Scientist: The target is a SmpA/OmlA domain-containing lipoprotein from Rhodocyclales: MIVVAMFALTACASHGTRFDMADVEAMQPGVTTYDEAVQKLGKPKAQNFAADGSKTVTWIYATALGARGTKIAFDKDGKMVRIMSKVE

The starting binder is a nanobody: QVQLQESGGGLVQAGGSLRLSCAASGSIGSILSMGWYRQAPGKEREFVATILSGGETDYADSVKGRFTISRDNAKNTVYLQMNSLKPEDTAVYYCAVDVLYRDSGVIIQDYWGQGTQVTVSS

Predicted starting complex, target first:
Amino acid sequence: MIVVAMFALTACASHGTRFDMADVEAMQPGVTTYDEAVQKLGKPKAQNFAADGSKTVTWIYATALGARGTKIAFDKDGKMVRIMSKVE
Amino acid sequence: QVQLQESGGGLVQAGGSLRLSCAASGSIGSILSMGWYRQAPGKEREFVATILSGGETDYADSVKGRFTISRDNAKNTVYLQMNSLKPEDTAVYYCAVDVLYRDSGVIIQDYWGQGTQVTVSS
């Protein structure tokens, strides 16, 4: 039991790239680009594209102690529109 | 998983009001946001309003000042109060929620209702 629990903790140190929610909250609608968001938040977990060329993009950073995540909408020109969801 | 049931749509004269409700049920994880979208005939679905779990709200420019989103966390229900309705508001209104699940990896999953018709006559 103890060995399995210690191994599990070391094997599952993190999922995704670590990012700060402060960087998400600093993003500016109409100004912040998708590329800038990737530079700040890392590789996204998922993207969902709409027919008009817009998309929603999800970032997750998860550890054994918790999860941090956000889903952000970007318009067809790659500009941030709104924060759809966040959790920390 | 999660099932959404919209209600409160109908026919109303321009200048009138309607209140939409959307109740979430099923195996509900942590609801991160609830929102409303609409789709008029021949048009793409568009954002109307959203409310985050922390209480933050956002609205489409075309509805600001006329529509108000609110939620009742105890009932897992979101409301859209629509005032000063215009014929241009005629659409099928869809409820959508984002839910966090931790069980099979950490994911954010969206769920959508079947929609409720709002018709605004001149």

Where do they meet?

Colleague: Mainly along the target's strands. With each chain numbered sequentially, the target offers charged Lys45, Lys71, Arg82 and Lys86, polar Ser85, and nonpolar Ile60, Ala62, Ala67 and Val87. All the CDRs take part, and framework Phe47 rests against target Arg82. The structures and binding changes here are computational predictions, not observations. Each step starts from the parent, the best design so far.

Scientist: Take G54D and V106P. Binder Gly54 has no steady partner, while Val106 touches target Ile60, Ala62 and Ala67.

Colleague: The pair is predicted to improve binding and enters the parent. Asp54 forms a salt bridge with target Lys86, and Pro106 meets target His15, Ile60 and Ala62. Charge pairing and a stiffer CDR3 may both help, but their effects can't be separated.

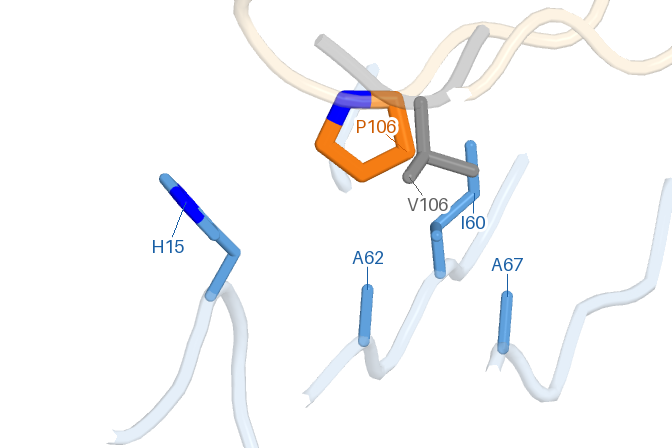
V106P beside target His15, Ile60, Ala62 and Ala67, with the old side chain gray, the new orange and target residues blue. Dashes in these pictures mark polar contacts in a single prediction; some don't hold up in repeat predictions, and the text doesn't count them.

Scientist: What about E56D, D58N and D98K? The original acids pair with target Lys86, Arg82 and Lys71, respectively.

Colleague: That variant is far less likely to bind, by the model, and has no reliable placement. Lys98 would probably repel target Lys71, while shortening one acid and neutralizing another could weaken their salt bridges.

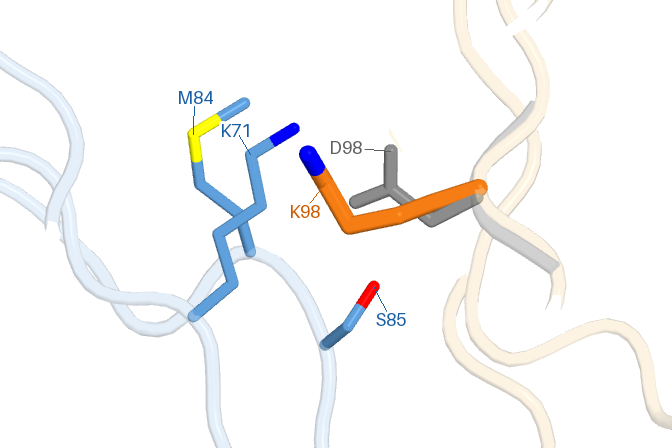
D98K, laid onto the parent's pose, with target Lys71, Met84 and Ser85.

Scientist: And L52T with D98N? Binder Leu52 leans on target Lys86, and Asp98 hydrogen-bonds to target Ser85 besides pairing with Lys71.

Colleague: They are predicted to impair binding severely, leaving the pose uncertain. Asparagine keeps aspartate's size without its charge, which suggests the charge matters, though the smaller Thr52 may contribute.

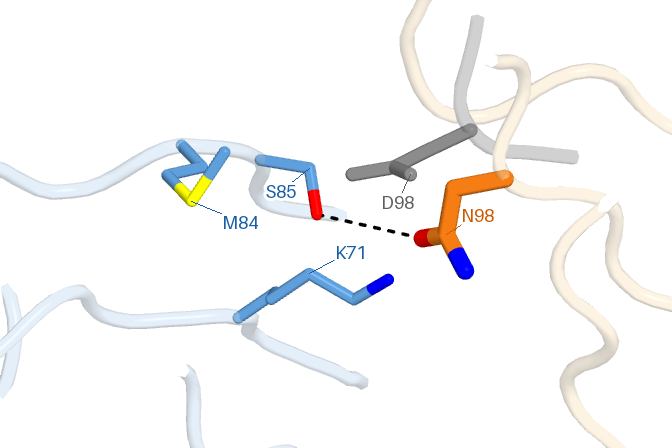
D98N near target Lys71, Met84 and Ser85.

Scientist: Next come S33F, S53Y and I107N. Binder Ser33 hydrogen-bonds to target Ser85 and the Met84 backbone. Ser53 grazes target Lys86, and Ile107 grazes target Lys45 and Ile60.

Colleague: This step is predicted to diminish binding greatly. No dependable complex emerges, but phenylalanine lacks serine's hydroxyl, and the new rings may crowd the target strand.

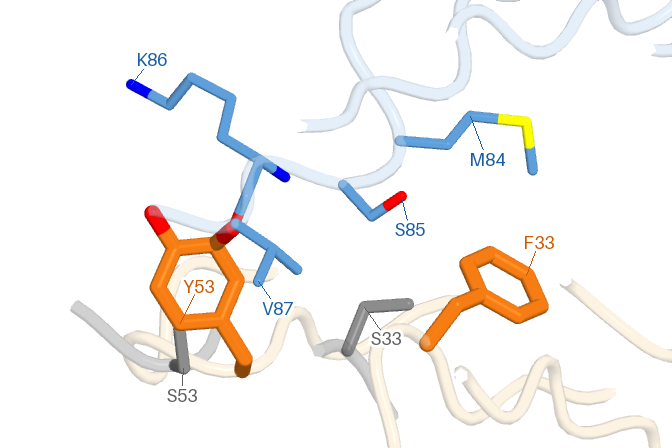
S33F and S53Y along target Met84, Ser85, Lys86 and Val87.

Scientist: How about L52Y, D58Q and P106V? Binder Leu52 touches target Lys86, Asp58 pairs with target Arg82, and Pro106 meets target His15, Ile60 and Ala62.

Colleague: By the model, the nanobody becomes much less likely to bind, and its position is unresolved. Glutamine cannot keep the salt bridge, and restoring valine may loosen CDR3.

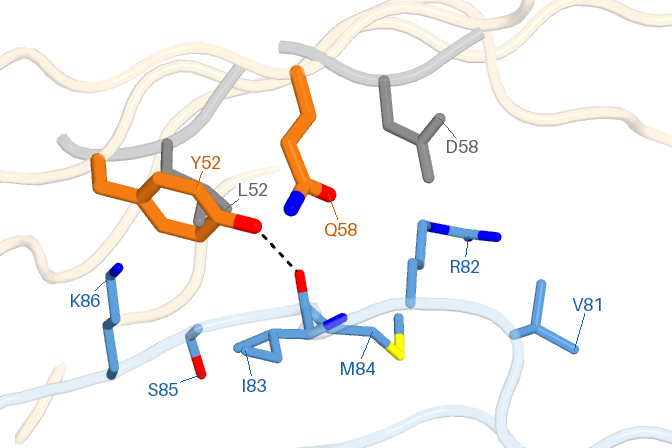
L52Y and D58Q beside the target stretch from Val81 to Lys86.

Scientist: Consider L52V, R102D and D110E. Binder Leu52 contacts target Lys86, and Asp110 brushes target Lys71. Arg102 hydrogen-bonds to the target's Thr63 backbone and lies against its Gly66 and Ala67.

Colleague: Together they are predicted to impair binding sharply, with no trustworthy pose. Aspartate has neither arginine's reach nor its hydrogen-bond donors, so it plausibly loses hold of that backbone.

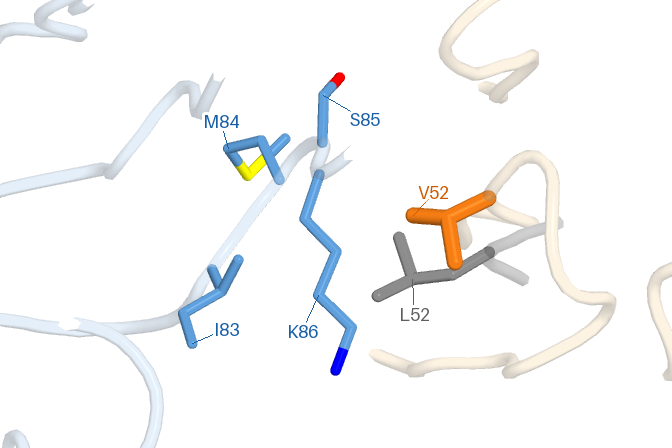
L52V with target Ile83, Met84, Ser85 and Lys86.

Scientist: What do D58N, L100M and R102K do? Binder Asp58 pairs with target Arg82, Leu100 touches target Val87, and Arg102 holds target Thr63, Gly66 and Ala67.

Colleague: They are predicted to diminish binding. Asn58 still touches target Arg82 but without the salt bridge, Met100 shifts to target Ile60, and Lys102 keeps only target Ala67. These losses apparently outweigh new contacts from Leu52 to target Met84 and Ser85, and from the Pro106 backbone to target Lys45.

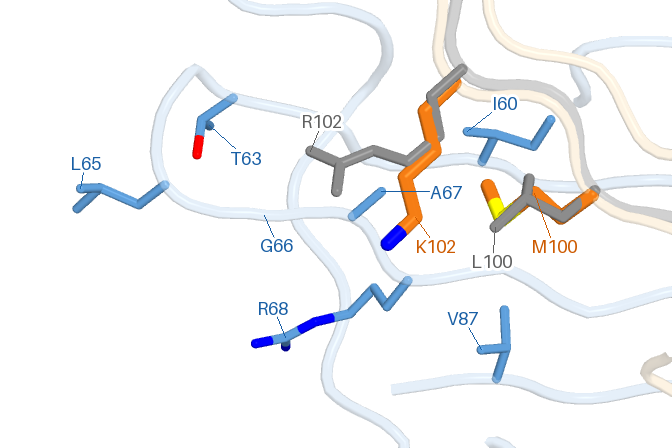
R102K and L100M among target Ile60, Thr63, Gly66, Ala67 and Val87.

Scientist: And R102V with I108H? Binder Arg102 has those same partners, while Ile108 sits on target Thr58 and Ile60.

Colleague: This design is far less likely to bind, by the model, which cannot place it reliably. Valine's side chain offers no hydrogen bond, and the more polar histidine may suit isoleucine's spot poorly.

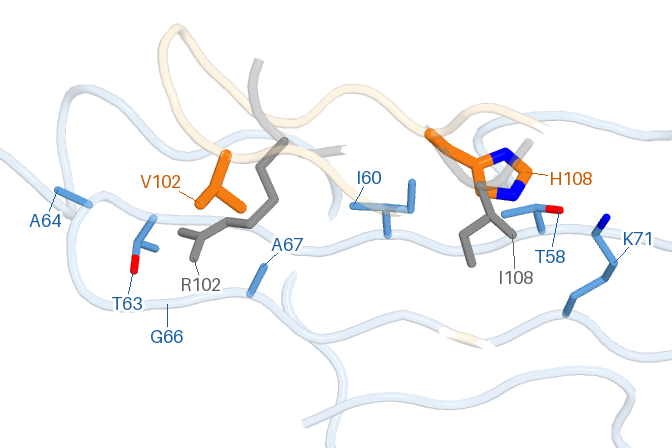
I108H and R102V near target Thr58, Ile60, Thr63, Gly66 and Ala67.

Scientist: Suppose the substitutions are P106Q and I108T. Between them, the old residues cover target His15, Thr58, Ile60 and Ala62.

Colleague: That is predicted to impair binding heavily, and the new contacts are uncertain. Both side chains become polar, which probably weakens the packing around target Ile60.

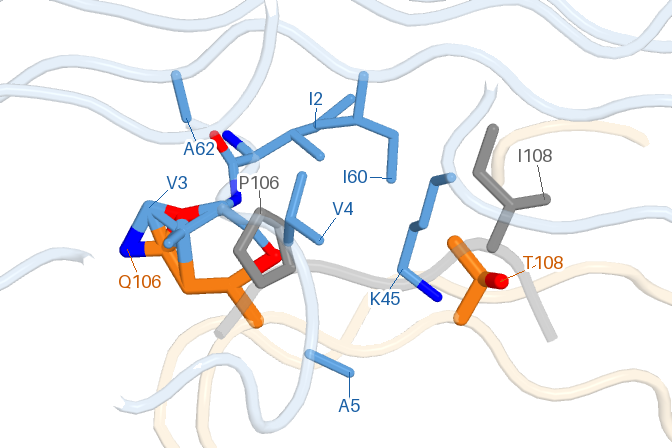
P106Q and I108T with target residues including Lys45, Ile60 and Ala62.

Scientist: What of S33T and R102N? Binder Ser33 bonds to target Met84 and Ser85, and Arg102 to the target's Thr63 backbone.

Colleague: The pair is predicted to diminish binding steeply, without a settled arrangement. Threonine keeps a hydroxyl, but its extra methyl may not fit. Alternatively, Asn102 may simply be too short.

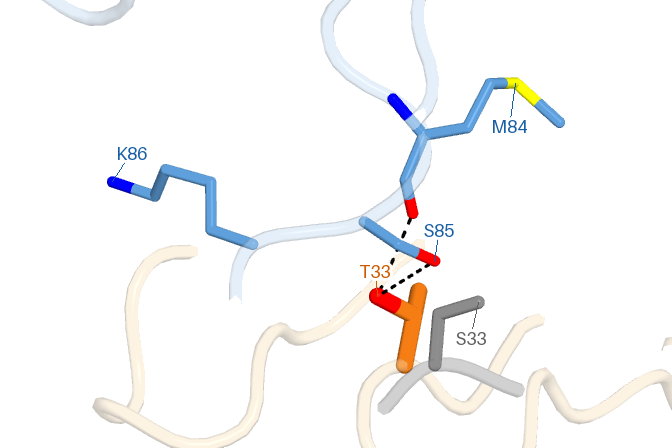
S33T beside target Met84, Ser85 and Lys86.

Scientist: Now L100F, G105D and I107V. Binder Leu100 touches target Val87, Gly105 has no regular contact, and Ile107 skims target Lys45 and Ile60.

Colleague: These are predicted to boost binding, and all carry forward into the parent. Phe100 spans target Ile60, Ala67 and Val87, Asp105 forms a salt bridge with target Lys45, and Val107 just brushes target Ile60. Hydrogen bonds appear from Arg102 to the target's Ala64 backbone and from the Pro106 backbone to target Lys45, although Pro106 loses target Ala62 and Leu52 eases off target Lys86. Broader nonpolar coverage and the new charge pair are plausible causes, but neither is isolated.

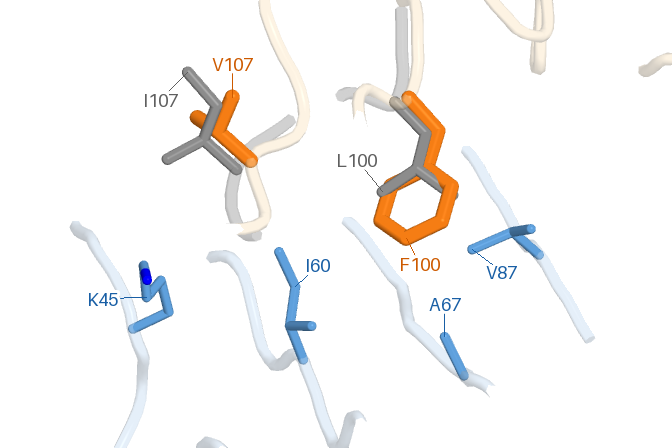
L100F and I107V among target Lys45, Ile60, Ala67 and Val87.

Scientist: How do D54E, P106F and I108S fare? Binder Asp54 pairs with target Lys86, Pro106 contacts target His15, Lys45 and Ile60, and Ile108 now rests on target Thr58 and Thr70.

Colleague: The result is much less likely to bind, by the model, with no clear docking. Phenylalanine may reshape the loop, while serine gives up most of isoleucine's packing surface. The longer acid's role is unclear.

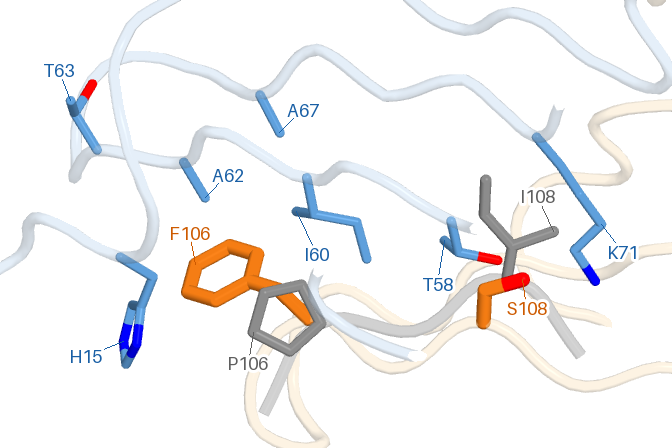
P106F and I108S near target His15, Thr58, Ile60 and Ala62.

Scientist: And L32F with F100Y? Binder Leu32 lies along target Ser85, Lys86 and Val87, and Phe100 covers target Ile60, Ala67 and Val87.

Colleague: They are predicted to impair binding greatly. Phe32 retains only target Val87, and Tyr100 only target Ala67. Ser33 touches target Ser85 but loses that hydrogen bond, and Arg102 leaves target Gly66 and Ala67. The added bulk and hydroxyl may disturb a close fit.

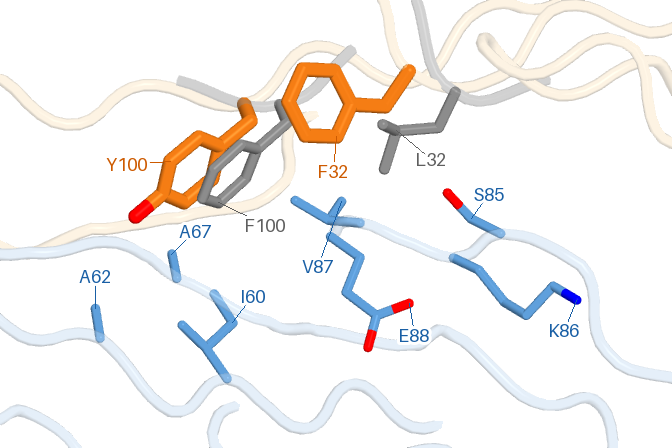
F100Y and L32F with target Ile60, Ala67, Ser85, Lys86 and Val87.

Scientist: What about L32P and L52I? Binder Leu32 has those same contacts, while Leu52 only skims the target from Ile83 to Lys86.

Colleague: By the model, this variant is less likely to bind. Pro32 loses target Lys86 as Ile52 picks it up. Ser33 again loses its hydrogen bond to target Ser85, and Asp54 nears the like-charged target Glu25. Either could explain the decline.

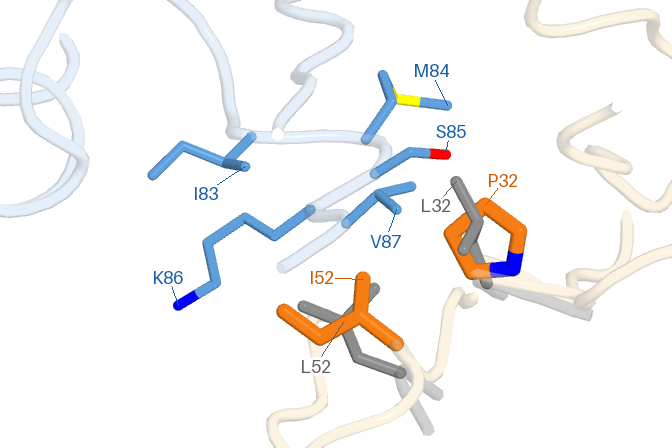
L32P and L52I along the target strand from Ile83 to Val87.

Scientist: Take D98T, V107Y and I108E. Binder Asp98 engages target Lys71 and Ser85, Val107 brushes target Ile60, and Ile108 meets target Thr58 and Thr70.

Colleague: The combination is predicted to diminish binding severely, and its geometry is undetermined. Removing the partner of target Lys71 and putting a charge at a packing position are both likely costs.

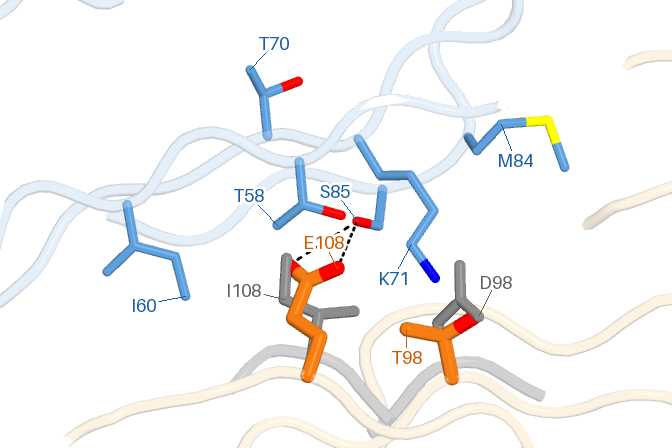
I108E and D98T near target Thr58, Thr70, Lys71 and Ser85.

Scientist: Then L52V, E56Y and F100V? Binder Leu52 lightly touches target Ile83 through Lys86, Glu56 pairs with that lysine, and Phe100 spans target Ile60, Ala67 and Val87.

Colleague: This one is far less likely to bind, by the model, and no convincing complex results. Tyrosine cannot supply the salt bridge, and valine is probably too small to replace the ring.

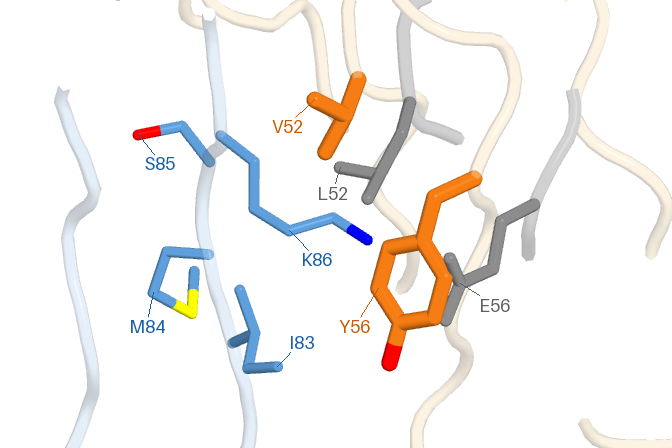
L52V and E56Y beside target Ile83, Met84, Ser85 and Lys86.

Scientist: And L32M, L52Y and P106S? Binder Leu32 lies on target Ser85 through Val87, Leu52 grazes that strand, and Pro106 contacts target His15, Lys45 and Ile60.

Colleague: This step is predicted to impair binding sharply. Met32 adds target Gly69, and Tyr52 settles on the strand, hydrogen-bonding to the target's Ile83 backbone. However, Ser106 lacks the contact with target His15, Asp58 loses its salt bridge to target Arg82, and Asp54 and Glu56 approach target Glu25. The extra packing seems unable to offset poorer charge pairing.

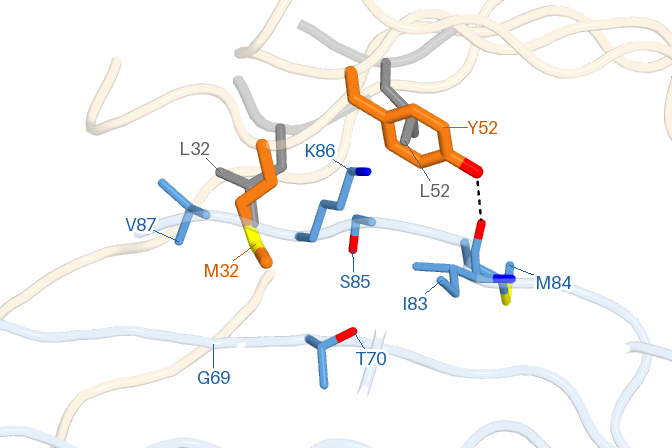
L32M and L52Y with target Gly69, Ile83, Ser85, Lys86 and Val87.

Scientist: Which design is best overall?

Colleague: The one carrying G54D, L100F, G105D, V106P and I107V: QVQLQESGGGLVQAGGSLRLSCAASGSIGSILSMGWYRQAPGKEREFVATILSDGETDYADSVKGRFTISRDNAKNTVYLQMNSLKPEDTAVYYCAVDVFYRDSDPVIQDYWGQGTQVTVSS

By the model, it is far more likely to bind than the starting nanobody, and its interface is predicted with confidence.

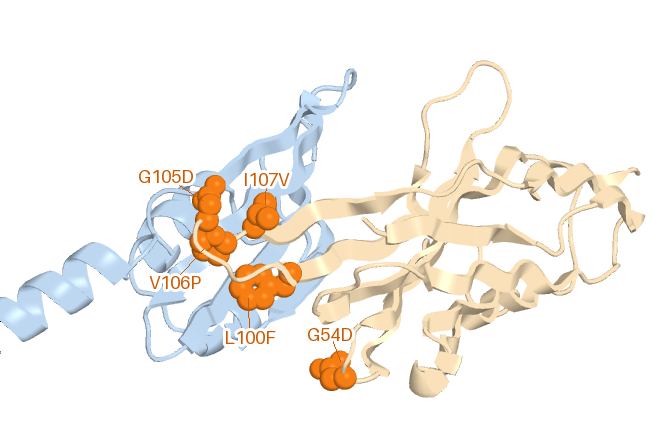
The whole final complex, with the target pale blue, the binder pale orange and side chains that differ from the start as orange spheres.

Scientist: So what does this target want from a binder?

Colleague: The predictions favor acids facing its basic residues: binder Asp54 and Glu56 for target Lys86, Asp58 for target Arg82, Asp98 for target Lys71, and Asp105 for target Lys45. They also favor nonpolar packing from binder Leu32, Phe47, Phe100, Pro106 and Ile108, a small hydroxyl at Ser33, and the long reach of Arg102 to the target backbone.

They argue against neutralizing those acids, making the CDR3 packing residues polar, enlarging binder positions 32 and 33, or replacing Leu52 or Arg102. Because substitutions always come in groups here, each preference for a single position remains an inference.